# A nanobody interface with Drosophila odorant-binding protein 28a

The starting design is a 121-residue nanobody set against an acidic helix and adjoining loop of general odorant-binding protein 28a from Drosophila melanogaster. All structures and binding effects described here are computed, not measured.

Target sequence: FDEKEALAKLMESAESCMPEVGATDADLQEMVKKQPASTYAGKCLRACVMKNIGILDANGKLDTEAGHEKAKQYTGNDPAKLKIALEIGDTCAAITVPDDHCEAAEAYGTCFRGEAKKHGLL

Starting binder: QWQLVESGGGLVQAGGSLRLSCTASGFTFSNYYMGWYRQTAGNEREWVAWIRSSGRKFYADSVKGRFTISRDNAKNTVYLQMNSLKPEDTAVYYCAARREGIGGRRGKIYWGQGTPVTVSS

In silico complex, binder last:
């Protein structure tokens, strides 16, 4: 697992999403800084990126099976990290989200940030 | 009034090349992302490429290494050079424009009418 390569791929995905959803550089910076989205286009940017990495289905719902596979891939098979990632993923997959896929993505993001804080990761 | 007019489509054999052009009028071309989408019958439009006003380029994985997007701001024209064409590239190709720096619902994607491309085996 190469952290620099993963970040670069994520940034390229985010930049390619910007014209699709009408996101600005300010929206991108909020996402990079792990801040709540302040605009609807910023929420759609996060939805587009999450969909591109394969953790959302077409309806904007968290795909639990895909999330588990991503957790295995990005934790390097570290049992402690994997356990935490699976717990966060399962917790956030169970929340009720709006039907709007952009609002849903931000709701999932809020859940992920909150759960990460509970585990001392933020 | 804004307008996007595509040209350069046609019939070509697999392995061949085509160059699509899209000429824009009615807006300040240098302020826009320019791009290409394609569509087959019964399917949603598929993103192919975007180019920023700065010249920075982005491609769908399915066309990387084969297609090149470029723009000429003096001529208000965006191009798509399509090399090593495959039958799977057969589609109607649409020019797209979106203004940079305007977020949310105030901006929209402007579309051309499309130019058909057929790649025969």
């Amino acid at each position: 697992f190469d952290e620099k390569e993963a970040l670069a791929k994520l940034m390229e995905s985010a930049e390619s999403c910007m014209p699709e959803v009408g996101a600005t550089d300010a929206d991108l910076q909020e996402m990079v800084k792990k801040q709540p989205a302040s605009t609807y286009a910023g929420k759609c940017l996060r939805a587009c990126v999450m969909k591109n990495i394969g953790i959302l289905d077409a309806n904007g719902k968290l795909d639990t099976e895909a999330g588990h596979e991503k957790a295995k891939q990005y934790t390097g098979n570290d049992p402690a990290k994997l356990k935490i990632a699976l717990e966060i993923g399962d917790t956030c997959a169970a929340i009720t989200v709006p039907d709007d896929h952009c609002e849903a993505a931000e709701a999932y993001g809020t859940c992920f940030r909150g759960e990460a804080k509970k585990h001392g990761l933020l | 009034q804004w307008q996007l007019v595509e040209s350069g489509g046609g019939l070509v054999q697999a392995g061949g090349s085509l160059r699509l052009s899209c000429t824009a009028s009615g807006f300040t071309f240098s302020n826009y992302y320019m791009g290409w989408y394609r569509q087959t019958a019964g399917n949603e439009r598929e993103w192919v490429a975007w180019i920023r006003s700065s010249g920075r380029k982005f491609y769908a994985d399915s066309v990387k290494g084969r297609f090149t997007i470029s723009r000429d701001n003096a001529k208000n024209t965006v191009y798509l050079q399509m090399n090593s064409l495959k039958p799977e590239d057969t589609a109607v190709y649409y020019c797209a424009a979106r203004r940079e720096g305007i977020g949310g619902r105030r901006g929209k994607i402007y579309w051309g009418q499309g130019t058909p491309v057929t790649v025969s085996s």

Numbering is sequential along each chain and follows no antibody scheme. The binder's Tyr33 (CDR1), Trp50 (CDR2) and Arg98 (CDR3) gather around target Pro19. Arg98 also rests on target Gly22 and hydrogen-bonds to the backbone of Pro19 and Glu20. Binder Phe58 covers target Glu15 and Ser16, while in the framework Trp47 meets Ser16 and Tyr37 hydrogen-bonds to Glu20. Salt bridges join binder Arg52, Arg56 and Lys64 to target Asp25, Glu15 and Glu12, respectively.

Each mutant is made from, and compared with, the incumbent, meaning the best design so far. All mutations are in the binder.

## Around target Pro19 and Gly22

The binder is altered by Trp50→Leu, and its predicted grip on the target is greatly loosened. Trp50 lies against target Pro19, whereas the mutant cannot be placed with confidence. Proline rings pair well with aromatic faces, and leucine probably cannot replace that broad surface.

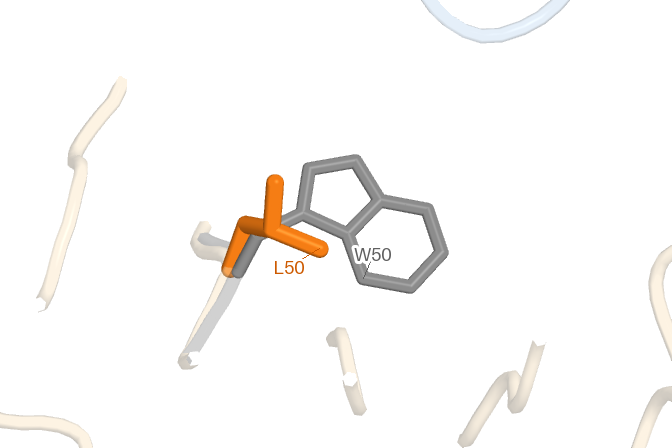
Trp50→Leu, with the old binder laid onto the new pose, the old side chain gray and the new one orange; target residues, blue in close-ups, are too distant to appear. Only one of the repeated predictions is pictured each time, with dashes for its possible hydrogen bonds; only those that persist from model to model count as bonds in the text.

The Gly104→Ile mutant is predicted to engage the target far less strongly than the incumbent does. This CDR3 glycine only grazes target Gly22 and Ala41, and isoleucine leaves no reliable binding pose. Such light contacts do not explain the loss, though the added bulk may disturb the loop.

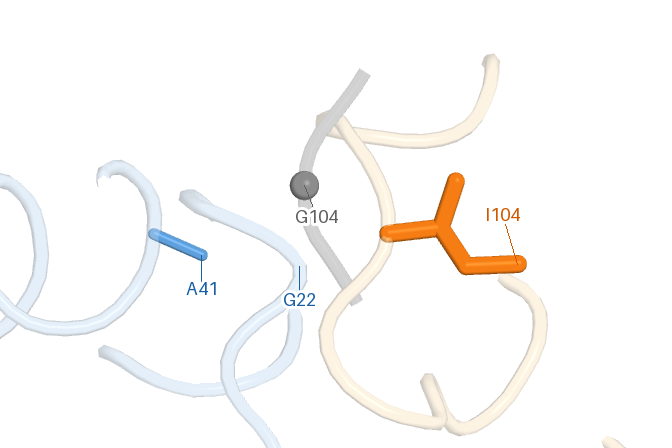
Gly104→Ile, with target Gly22 and Ala41.

In terms of predicted binding, Tyr33→Trp makes the binder superior to the incumbent. Tyrosine packs only against target Pro19, while tryptophan spans Glu15, Met18 and Pro19. Binder Arg52 also gains a salt bridge to Glu15. The larger ring appears to cover the helix more fully, and this mutant becomes the incumbent.

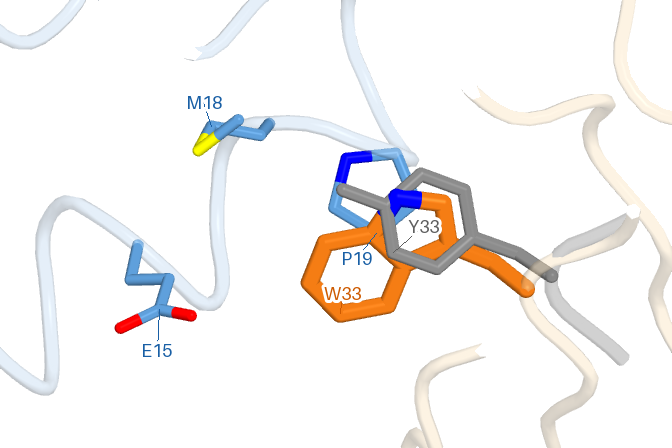
Tyr33→Trp, with target Glu15, Met18 and Pro19.

## CDR2 and the acidic surface

Arg52→Tyr leaves the modelled hold on the target much looser than the incumbent's. Arginine bridges target Glu15 and Asp25, but with tyrosine no convincing pose emerges. A neutral ring presumably cannot stand in for a positive charge between these carboxylates.

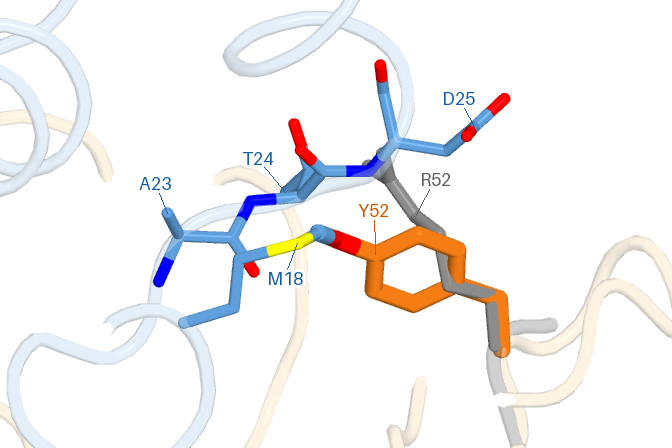
Arg52→Tyr, with the old binder overlaid on the new pose, near target Met18, Ala23, Thr24 and Asp25.

Phe58→Leu is expected to leave complex formation essentially unaffected. Both side chains lie against target Glu12, Glu15 and Ser16, which suggests that aromaticity is dispensable here. Added contacts elsewhere, including a salt bridge from binder Arg56 to Glu12, bring no net benefit, and Phe58 stays.

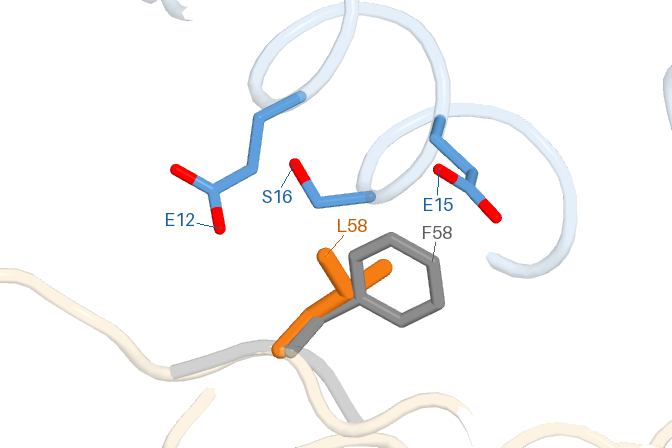
Phe58→Leu, with target Glu12, Glu15 and Ser16.

Altering the binder by Arg52→Asn sharply loosens its computed grip. An arrangement with salt bridges to target Glu15 and Asp25 gives way to an uncertain placement. Asparagine is polar but short and uncharged, so polarity alone seems insufficient.

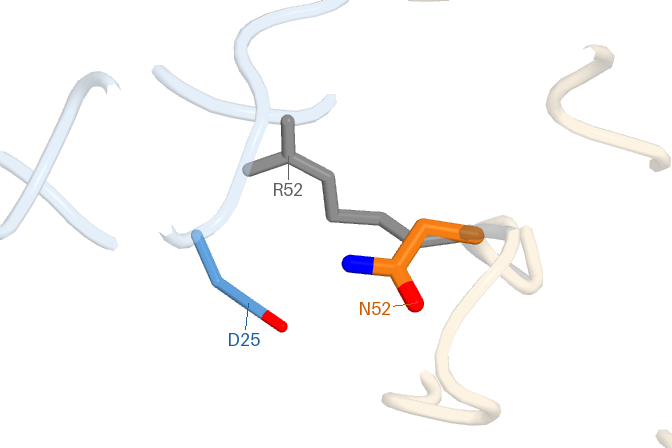
Arg52→Asn, with the old binder overlaid on the new pose, near target Asp25.

## CDR3 and CDR1 contacts

The Gly101→Asn mutant is predicted to engage the target more strongly than the incumbent does. The CDR3 glycine merely brushes target Thr24. Asparagine settles against target Asp25 and hydrogen-bonds to both its side chain and its backbone. The amide plausibly puts unused polar partners to work, and the mutation is carried forward.

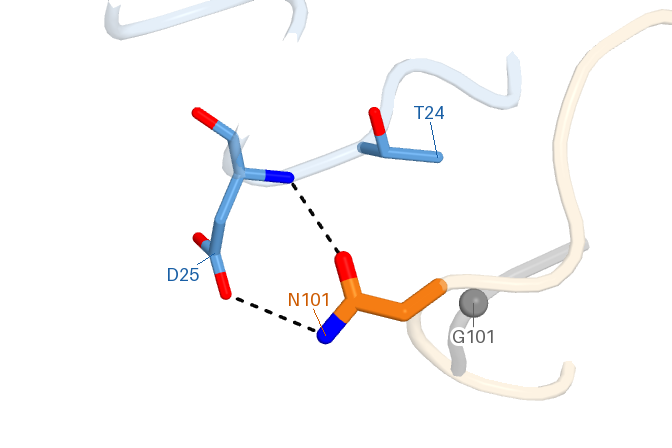
Gly101→Asn, with target Thr24 and Asp25.

For modelled binding, Trp33→Asn makes the binder far inferior to the incumbent. Tryptophan covers target Glu15, Met18 and Pro19, whereas the mutant finds no dependable pose. A small amide is probably a poor match for this largely nonpolar patch.

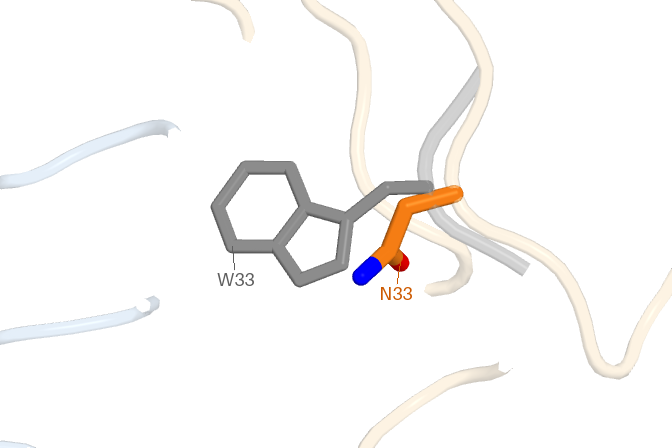
Trp33→Asn, with the old binder overlaid on the new pose and no target residue near enough to draw.

Ile102→Val leaves the predicted hold slightly tighter than the incumbent's. Either CDR3 residue makes only glancing contact with target Gly22 and Thr24, so the contacts do not account for the small gain. Val102 joins Trp33 and Asn101 in the incumbent.

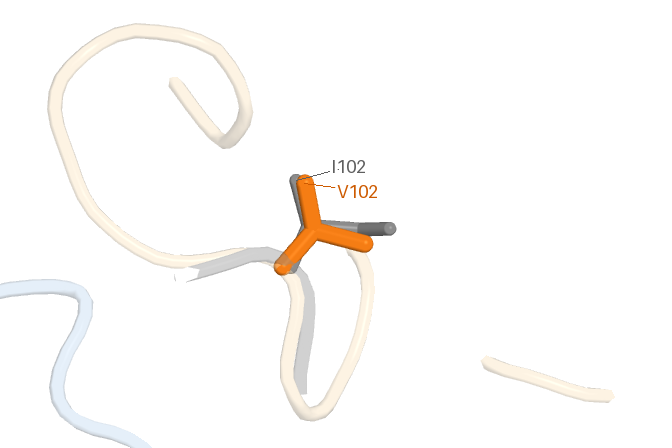
Ile102→Val, with no target residue near enough to draw.

Gly103→Leu is computed to have little effect on complex formation. Glycine skims target Gly22 and Thr24, while leucine packs against Thr24. However, binder Glu100 now sits near the like-charged target Asp25, and repulsion may offset the added packing. Gly103 is retained.

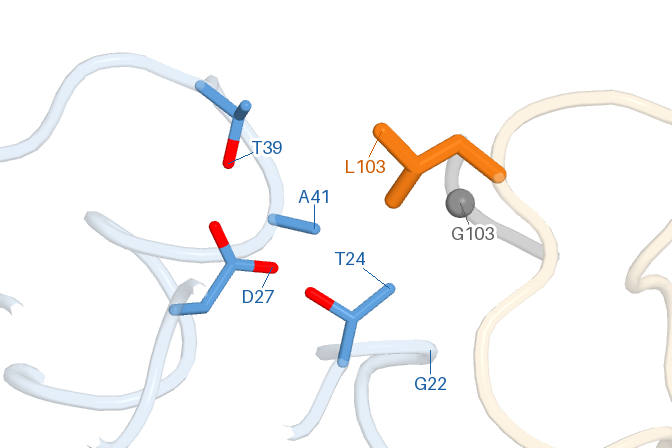
Gly103→Leu, with target Gly22, Thr24, Asp27, Thr39 and Ala41.

The binder is altered by Gly104→Val, and its predicted grip stays about as it was. In the incumbent, Gly104 has no persistent target contact; valine rests on target Gly22 without evident benefit and is not adopted. The contrast with isoleucine could reflect valine's smaller size or the mutations acquired in between.

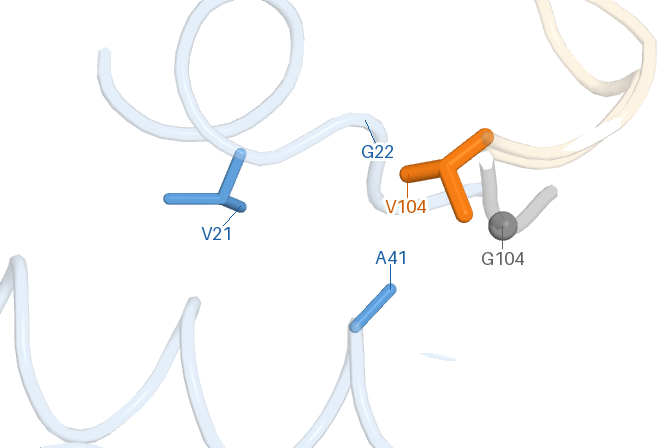
Gly104→Val, with target Val21, Gly22 and Ala41.

## Aromatic positions along the helix

The Phe58→Lys mutant is expected to engage the target far less strongly than the incumbent does. Phenylalanine lies across target Glu12, Glu15 and Ser16, but lysine yields no trustworthy pose despite the nearby acids. Since leucine is tolerated, this position appears to call for nonpolar packing more than charge complementarity.

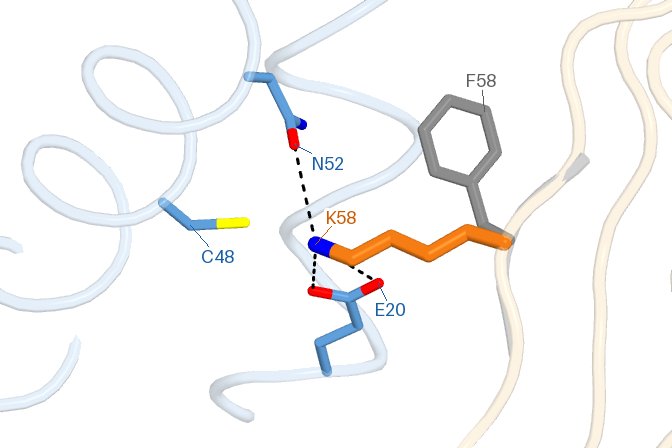
Phe58→Lys, with the old binder overlaid on the new pose, near target Glu20, Cys48 and Asn52.

In computed binding, Trp50→Val makes the binder far inferior to the incumbent. Valine still touches target Pro19, but binder Asn101 loses its packing on target Asp25. New contacts from binder Lys64 to target Glu12 and from binder Arg106 to target Tyr40 do not compensate. Merely reaching the proline seems to be worth less than covering it with a large ring.

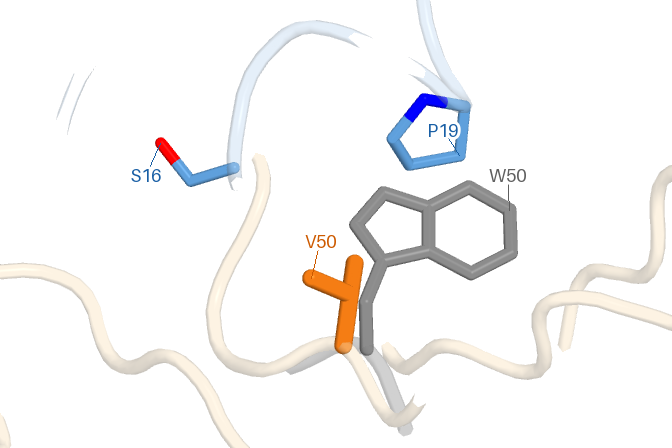
Trp50→Val, with target Ser16 and Pro19.

Trp50→Met leaves the modelled hold much looser than the incumbent's. Without the indole against target Pro19, the binder's position becomes uncertain. Methionine, leucine and valine are all hydrophobic, so the missing property is probably tryptophan's size or flat aromatic face.

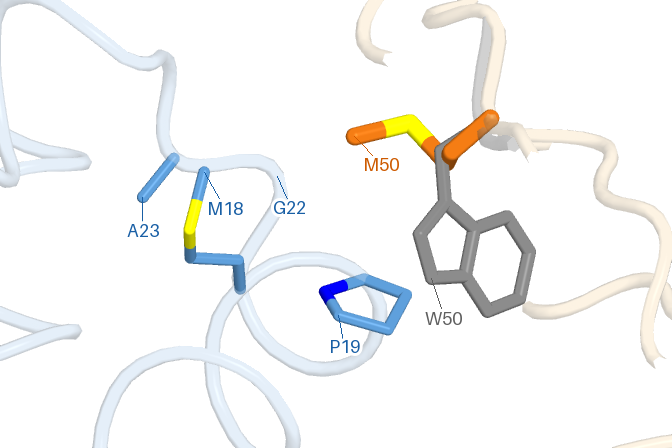
Trp50→Met, with the old binder overlaid on the new pose, near target Met18, Pro19, Gly22 and Ala23.

The reversion Trp33→Tyr is predicted to disfavor complex formation. Packing shrinks from target Glu15, Met18 and Pro19 to Pro19 alone, and binder Arg52 loses its bridge to Glu15. Binder Lys64 gains a salt bridge to target Glu12, and binder Gly104 a backbone hydrogen bond to target Gly22, but these fall short. Tyrosine apparently does part of tryptophan's job, which would explain a milder loss than with asparagine.

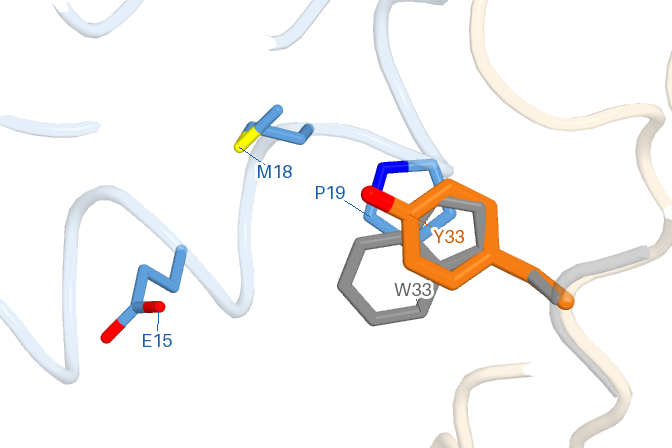
Trp33→Tyr, with target Glu15, Met18 and Pro19.

## Around target Asp25

Altering the binder by Arg52→His greatly loosens its expected grip. Where arginine pairs with target Glu15 and Asp25, histidine gives no well-defined pose. It is shorter and mostly neutral, so, like tyrosine and asparagine, it probably lacks the needed combination of reach and charge.

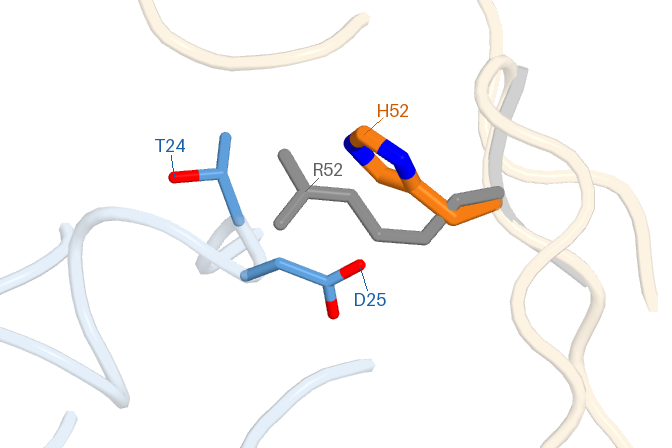
Arg52→His, with the old binder overlaid on the new pose, near target Thr24 and Asp25.

The Asn101→Thr mutant is predicted to engage the target less strongly than the incumbent does. Asparagine lies against target Thr24 and Asp25 and hydrogen-bonds to the latter, while threonine keeps no lasting contact. Its hydroxyl presumably cannot reach as far as the amide, and new packing of binder Arg56 on target Glu15 does not make up the difference.

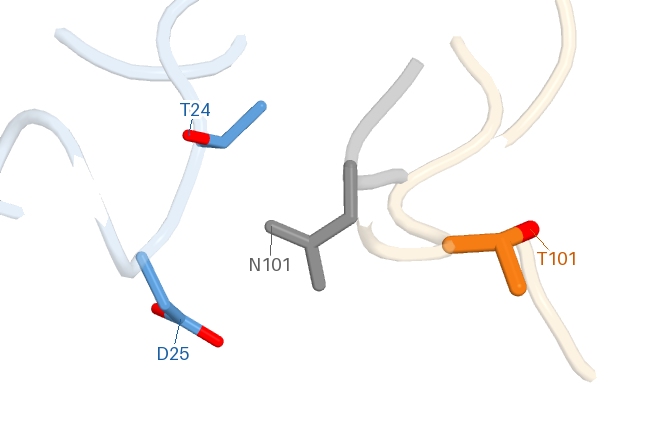
Asn101→Thr, with target Thr24 and Asp25.

## The whole interface

The best design carries Tyr33→Trp + Gly101→Asn + Ile102→Val. Its predicted binding is far better than that of the starting design, although confidence in the modelled interface is moderate.

Final binder: QWQLVESGGGLVQAGGSLRLSCTASGFTFSNYWMGWYRQTAGNEREWVAWIRSSGRKFYADSVKGRFTISRDNAKNTVYLQMNSLKPEDTAVYYCAARRENVGGRRGKIYWGQGTPVTVSS

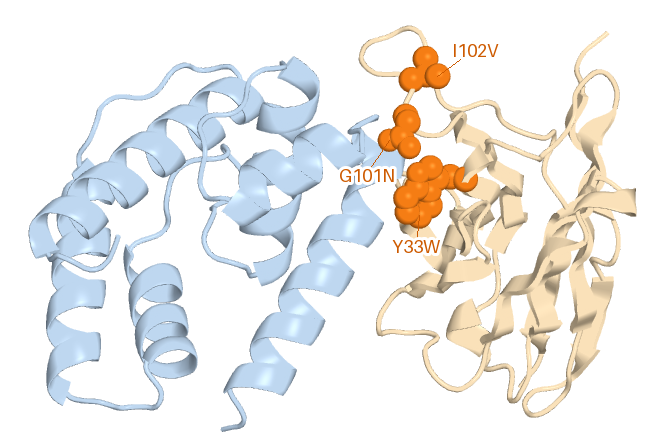
The final complex, with the target pale blue, the binder pale orange and the side chains of Trp33, Asn101 and Val102 as orange spheres.

The predictions favor a binder that covers target Pro19 with large aromatic side chains and supplies partners for the surrounding acids. On the binder, that means tryptophan at positions 33 and 50, arginine at 52 to bridge target Glu15 and Asp25, and asparagine at 101 to hydrogen-bond with Asp25. Position 58 suits a nonpolar residue, either phenylalanine or leucine. Binder Tyr37, Trp47, Arg56 and Arg98 also contact the target, but no mutant tests their importance.

The predictions disfavor smaller side chains at binder positions 33 and 50, neutral replacements at 52, lysine at 58 and threonine at 101. Extra hydrophobic bulk at positions 102 to 104 offers no predicted benefit: valine is slightly preferred to isoleucine at 102, leucine at 103 and valine at 104 change little, and isoleucine at 104 is strongly disfavored in the starting design.